The binder covered a patch of helices and loops on the antitoxin SocA-like Panacea domain-containing protein from Burkholderiales, a surface that mixes aromatic and aliphatic side chains with polar and charged ones. All structures and effects on binding described here were computed, and none was measured.

Target sequence: MAYDAKAVANYFLDKAESSGTTLTPMKLQKLVFFAHGWHLGLNDEPLISDPIEAWQFGPVVPSLYHEFKHERAGAITGRATELDLEDFEYQVPAVRNDDIGVKKLMDSVWNTYGKLTAVQLSNLTHLPNSPWDLARKKYDGDMRSVPIDDDLIRTYFRQEAEKNRAKRAAAA

Starting binder, a helical miniprotein of 73 residues: DDDDFEEEKKELFELAIKNLRKALKKFKKIPDPEERLFYARNKISQLAEEMIDYGAEKYIDEFLKIAFKEIYN

A model of the two together, with the target as the first chain:
């Protein structure tokens, strides 16, 4: 079961608000990417259904970019919305309250990455053999943007999950 | 909050310079000088566009000044 990326973004915006902080569009993009990546690596299923692209400063979900581009480097003060085709009213997509596993994953992502700057997160996405790096190499990285396939993301974060388990076992 | 926004813009500018230098180092391996310039100009354009997209346009003039100095070395 995959969410609209807007639902995941709104979850992080709620976390930022309750934590007394704000998110810029660039930072929000990276948090959503890491949530999607860890969900793929740990649970073998995508968190978001939206396509992800490799832009110059890291992975971007284009639908979120267009939703928040008017904020640019400013703090996001609102929430992402979606038009409901049944009643033609805008609604605020959300992670379901009873989806405890996804909320636990996103809380862990927030606790791990939430204090890093957008640029620090971008640097993490540019590491050698990261999904971003491999996607840019696959499509001759002189393109403005290229797709990042979920298979690349899954493989990378699965390996990261296994490394973390090995480190905990070695420290025991 | 204004300090957070300004610091992120400055960090983004510095990241753009870092990414440019990394790309130019890669492009120096291209034997044809005209092809090297083509790739360098495209990279500069792409970085500048994303800086604008993320609100760092105040640094565009400085970015371009540094970038043009780098491509002639």
């Amino acid at each position: 079961m995959a969410y609209d990326a807007k639902a995941v973004a709104n979850y992080f915006l709620d976390k930022a608000e309750s934590s007394g902080t704000t998110l810029t569009p660039m930072k929000l993009q990276k948090l959503v990417f890491f949530a999607h990546g860890w969900h793929l690596g740990l649970n073998d299923e995508p968190l978001i259904s939206d396509p992800i692209e490799a832009w110059q400063f890291g992975p971007v979900v284009p639908s979120l970019y267009h939703e928040f581009k008017h904020e640019r480097a400013g703090a996001i003060t609102g929430r992402a919305t979606e038009l409901d085709l049944e009643d033609f009213e805008y609604q605020v997509p959300a992670v379901r309250n009873d989806d405890i596993g996804v909320k636990k994953l996103m809380d862990s992502v927030w606790n791990t990455y939430g204090k890093l700057t957008a640029v620090q997160l971008s640097n993490l996405t540019h590491l050698p053999n990261s999904p971003w790096d491999l996607a840019r190499k696959k499509y001759d990285g002189d393109m403005r943007s290229v797709p990042i396939d979920d298979d690349l993301i899954r493989t990378y974060f699965r390996q990261e999950a296994e490394k973390n388990r090995a480190k905990r076992a070695a420290a025991a | 909050d204004d300090d957070d926004f300004e610091e992120e813009k400055k960090e983004l500018f510095e990241l753009a310079i870092k990414n440019l230098r990394k790309a130019l180092k890669k492009f120096k391996k291209i034997p044809d000088p005209e092809e090297r310039l083509f790739y360098a100009r495209n990279k500069i354009s792409q970085l500048a566009e994303e800086m604008i997209d993320y609100g760092a346009e105040k640094y565009i003039d400085e970015f371009l000044k540094i970038a043009f100095k780098e491509i002639y070395n």

Each mutant was built on, and compared with, the best design up to that point, called the parent.

## Q46N

Shortening Gln46 in the binder's second helix, Q46N, made the modelled interaction much stronger. Asn46 gave up a hydrogen bond to target Gln56 but still rested against Gln56 and Arg144. It kept the bond to the backbone of target Asp142 and added another to that residue. Binder Tyr39, Asn42 and Lys43 also gained contacts with this loop, suggesting that the shorter amide let it settle closer. This mutant became the parent.

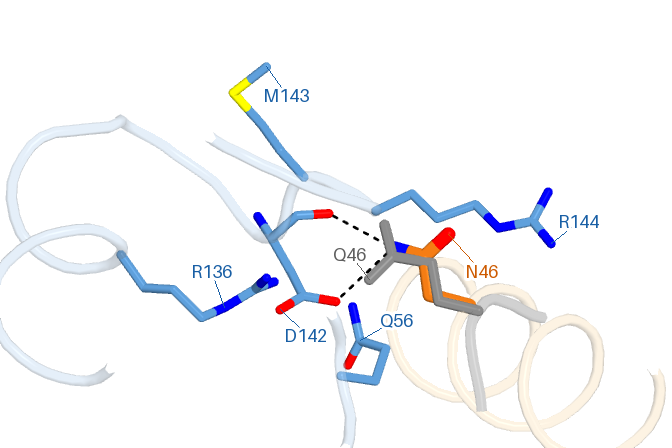
Q46N near target Gln56, Asp142 and Arg144, with the old side chain gray, the new one orange and target residues blue. Here and below, any dashes link polar atoms that lie close in one sampled model; only those that persist from model to model count as bonds in the text.

## E8D

E8D, in the first helix, gave a poorer predicted binder. Glu8 had leaned on target Thr24 and hydrogen-bonded to it, whereas Asp8 hardly reached it. The charge was the same, so the missing methylene was the likely problem.

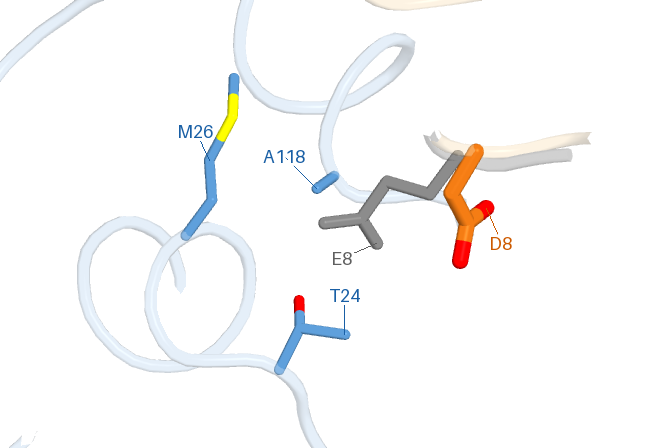
E8D beside target Thr24, Met26 and Ala118.

## E50M

Computed binding went down with E50M in the second helix. Methionine still lay against target Trp55, Gln56 and Phe57, but lacked the carboxylate's hydrogen bonds to the backbone of the latter two. Farther away, binder Phe5 and Glu8 lost their hold on target Thr24, and a new bond from binder Lys18 to target Asn123 apparently did not compensate.

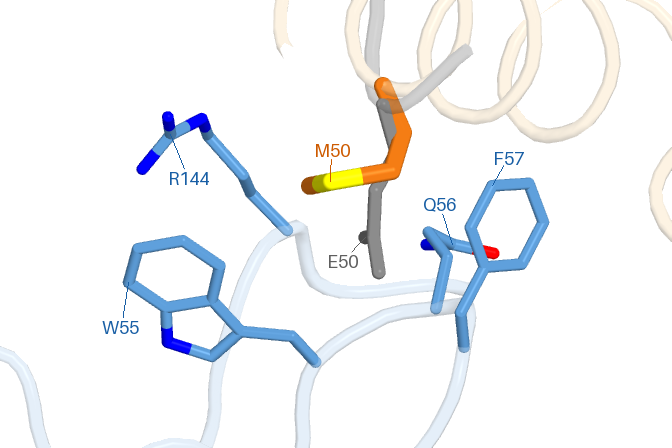
E50M with target Trp55, Gln56 and Phe57.

## E11W

The first-helix mutation E11W was computed to be highly unfavorable. Glu11 had hydrogen-bonded to target Thr117 and touched Val119. The indole lost that bond but reached target Met26, Ser122 and His126 and bonded to Asn123. Meanwhile, binder Leu12 came off Met26 and binder Leu15 came off Val119, so the bulky ring may have won its contacts at its neighbors' expense.

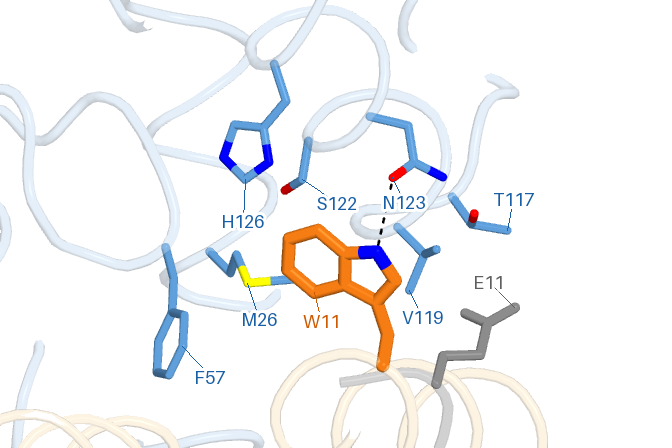
E11W among target Met26, Thr117, Val119, Asn123 and His126.

## K43F and N46Q

Combining K43F with N46Q in the second helix produced a far poorer predicted binder. In the parent, Lys43 hydrogen-bonded to target Gln56 and formed a salt bridge with Asp142, which Asn46 also held. The mutant could not be placed reliably on the target, so its contacts were unknown. N46Q undid the earlier gain, but this pair could not show what K43F contributed.

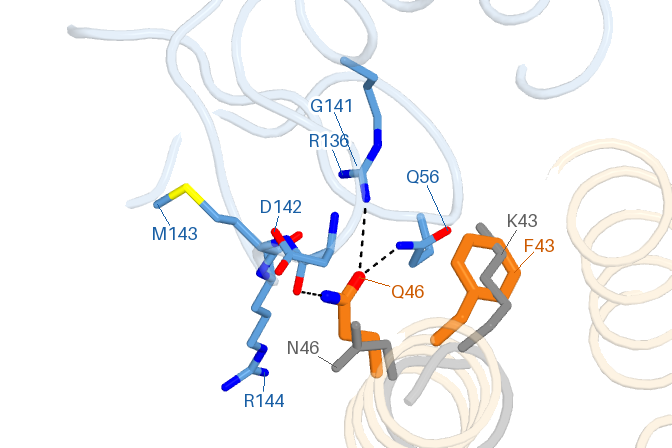
K43F and N46Q near target Gln56, Asp142 and Arg144.

## E49W

With E49W, also in the second helix, the modelled interaction got weaker. Glu49 had only grazed target Arg144, and tryptophan found no lasting partner. Binder Asn46 also lost a hydrogen bond to target Asp142. That loss, or the removal of a negative charge near an arginine, could explain the decline.

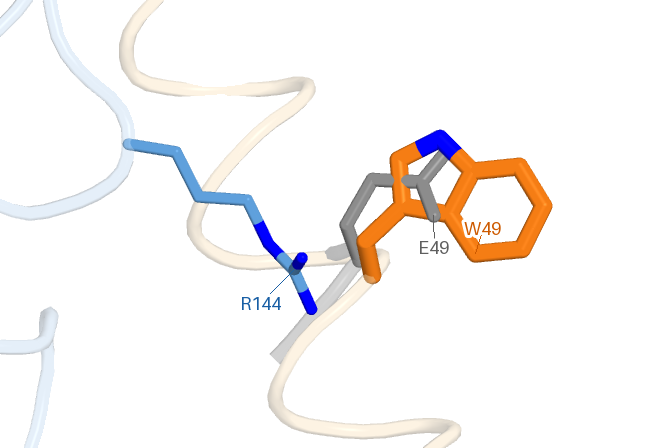
E49W next to target Arg144.

## K43F

K43F alone sent computed binding sharply down. Again no dependable bound arrangement emerged, this time with Asn46 intact. Phenylalanine can supply neither the hydrogen bond to target Gln56 nor the salt bridge to Asp142, and these probably outweighed any repulsion between the lysine and nearby target Arg136.

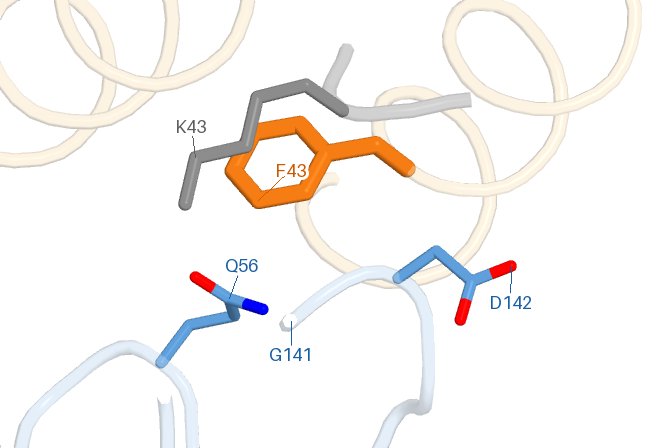
K43F with target Gln56, Gly141 and Asp142.

## Y54W

The second-helix mutation Y54W was computed to be highly favorable. Tyr54 had touched only target Met26 and Phe57. Trp54 kept both and added Pro25, Gln29, Trp55, Val60 and Tyr65, apparently filling a largely hydrophobic hollow that tyrosine had left partly empty. Binder Leu12 also gained contact with target Val119, while binder Lys18 and the backbone of Asp53 bonded to target Asn123 and Tyr65, respectively. Y54W was carried forward alongside Q46N.

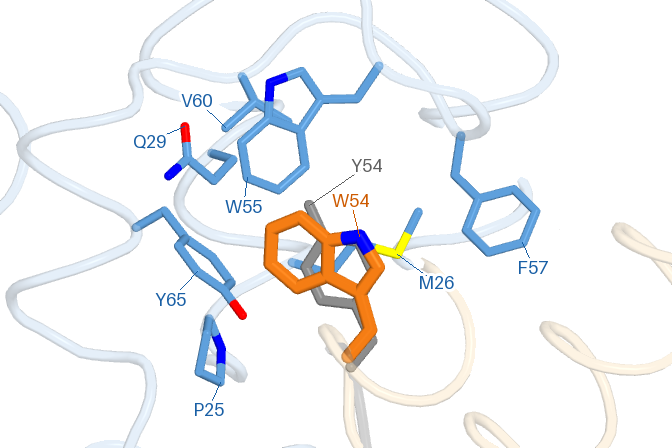
Y54W among target Pro25, Met26, Gln29, Trp55, Phe57, Val60 and Tyr65.

## F5Y

F5Y, early in the first helix, left computed binding about level. The ring stayed against target Thr24, Ala73, Gly74 and Ala75, and its new hydroxyl bonded to Thr22. Binder Asp53 lost a hydrogen bond to target Tyr65, perhaps offsetting that gain. The parent was retained.

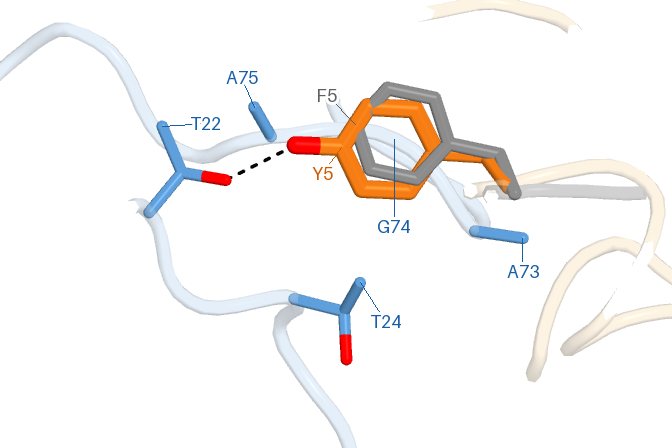
F5Y beside target Thr22, Thr24 and Ala73 through Ala75.

## E50K

The charge reversal E50K was expected to make a much weaker binder. Like methionine, lysine stayed against target Trp55, Gln56 and Phe57 without bonding to their backbone. Binder Lys43 also lost its salt bridge to target Asp142, and binder Tyr39 left target Gly141. Both replacements pointed to a need for a good hydrogen-bond acceptor here, and a positive charge near target Arg144 may have added to the penalty.

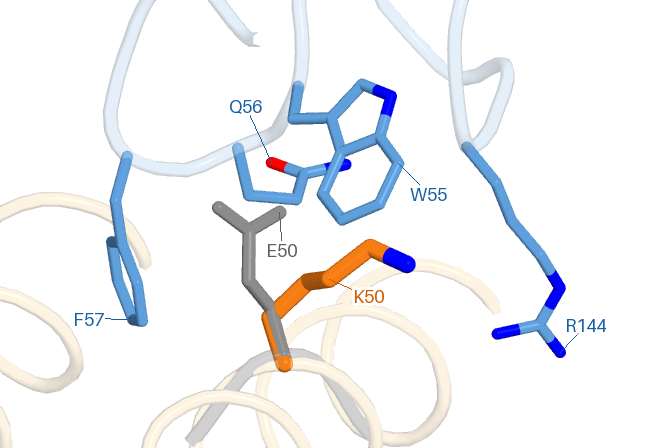
E50K with target Trp55, Gln56, Phe57 and Arg144.

## M51I

The modelled interaction was essentially unchanged by M51I in the second helix. Both side chains rested on target Phe57, so either hydrophobic shape seemed adequate. Met51 stayed in the parent.

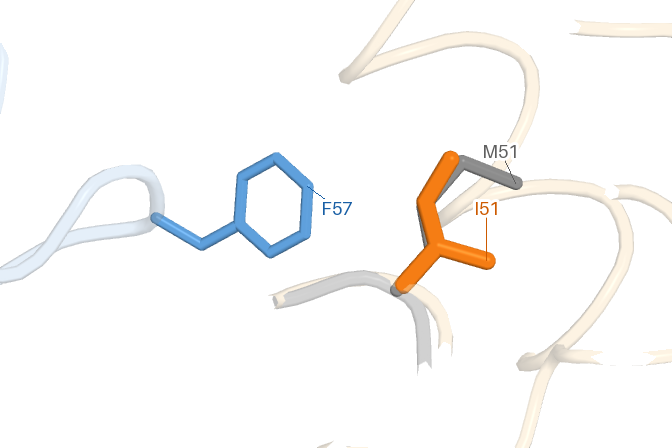
M51I next to target Phe57.

## L12M and A16H

Together, L12M and A16H in the first helix made the modelled interaction far weaker. Met12 kept leucine's contacts with target Met26 and Phe57 but lost Val119, and His16 touched Phe57 as alanine had. Binder Leu47 and Met51, however, came away from Phe57, and binder Lys18 lost its bond to target Asn123. The packing around Phe57 seemed to have been disturbed, though neither mutation was tested alone to assign the blame.

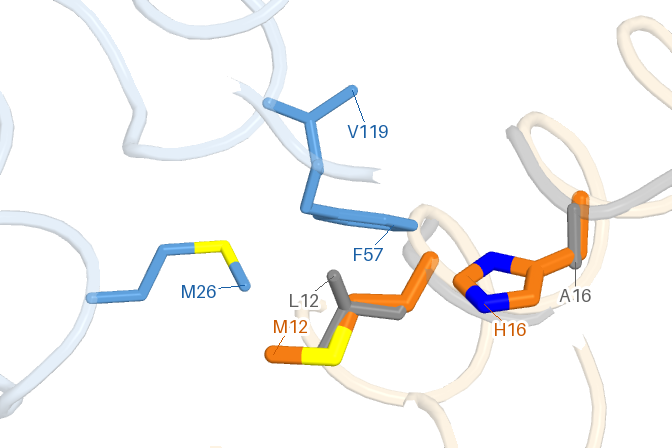
L12M and A16H with target Met26, Phe57 and Val119.

## F5E and L15F

Computed binding went up when F5E and L15F were paired in the first helix. Glu5 kept only target Ala73 and Gly74 from the old ring's contacts, and binder Asp53 lost a hydrogen bond to target Tyr65. Phe15 retained leucine's contacts with target Phe57 and Val119 and extended to Ser122, Asn123 and His126. That broader packing was a plausible source of the gain, but the two effects were never separated. Both mutations entered the parent.

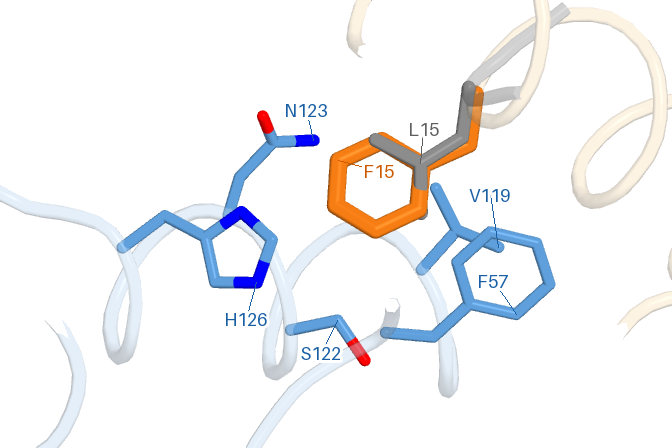
L15F among target Phe57, Val119, Ser122, Asn123 and His126.

## E70D

E70D, in the third helix, was computed to be roughly neutral and was not kept. Neither acid made a persistent contact with the target, so side-chain length presumably mattered little there.

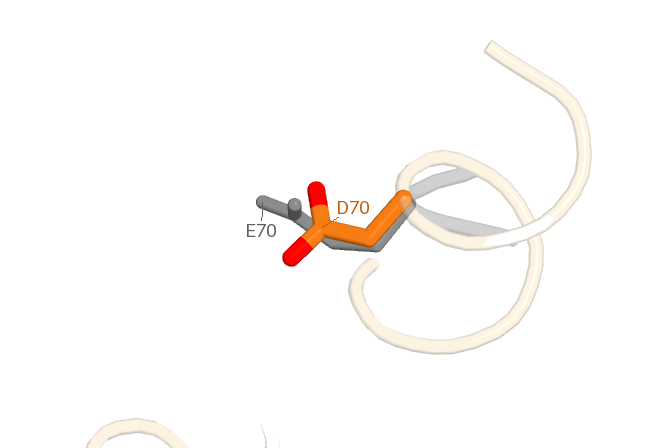
E70D, with no target residue near enough to be drawn.

## E11G

Removing a first-helix side chain with E11G gave a comparable predicted binder, and the parent stood. Glycine lost the hydrogen bond to target Thr117 and only brushed Val119, while binder Leu12 slipped off target Met26 and Val119. The contacts did not explain why this cost so little. The result did suggest that E11W had suffered more from added bulk than from losing the glutamate.

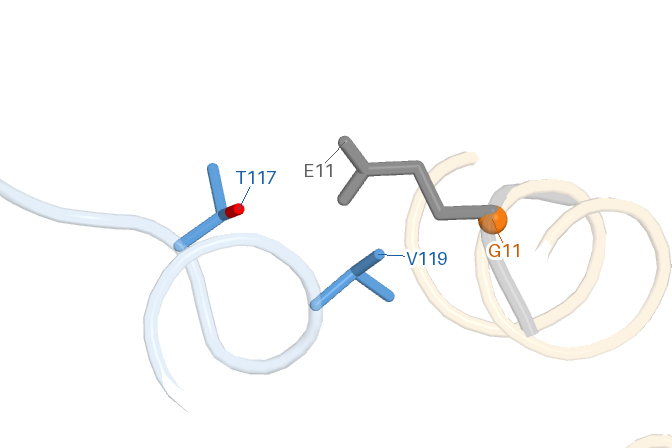
E11G beside target Thr117 and Val119.

## What the target wanted

The best design carried F5E, L15F, Q46N and Y54W. Its interface was modelled with confidence, and it was expected to be a much stronger binder than the starting design.

Final sequence: DDDDEEEEKKELFEFAIKNLRKALKKFKKIPDPEERLFYARNKISNLAEEMIDWGAEKYIDEFLKIAFKEIYN

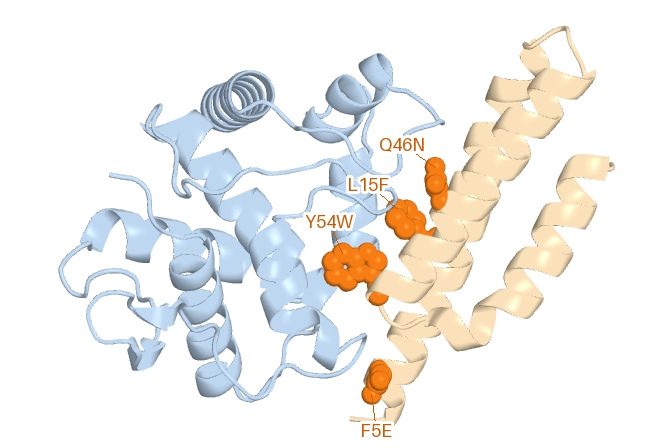
The final complex, with the target pale blue, the binder pale orange and side chains that differ from the start as orange spheres.

The predictions favored a hydrophobic cluster around target Phe57, built from binder Leu12, Phe15, Ala16, Leu47, Met51 and Trp54. Larger aromatics suited places where there seemed to be room: clearly tryptophan at 54, and possibly phenylalanine at 15, which was tested only with Glu5.

Around that core, they favored polar binder side chains of the right length and charge. These were glutamate at 50 for the backbone of target Gln56 and Phe57, glutamate at 8 to reach target Thr24, and lysine at 43 with asparagine at 46 near target Gln56 and the Asp142 loop. The direct bonds from those last two to Asp142 did not persist in the final model, so the preference was more certain than its explanation.

Binder positions 5, 51 and 70 tolerated conservative changes, and 11 tolerated glycine. The predictions argued against the large aromatics tried at 11, 43 and 49, against shortening Glu8 or removing the carboxylate at 50, and against pairing methionine at 12 with histidine at 16.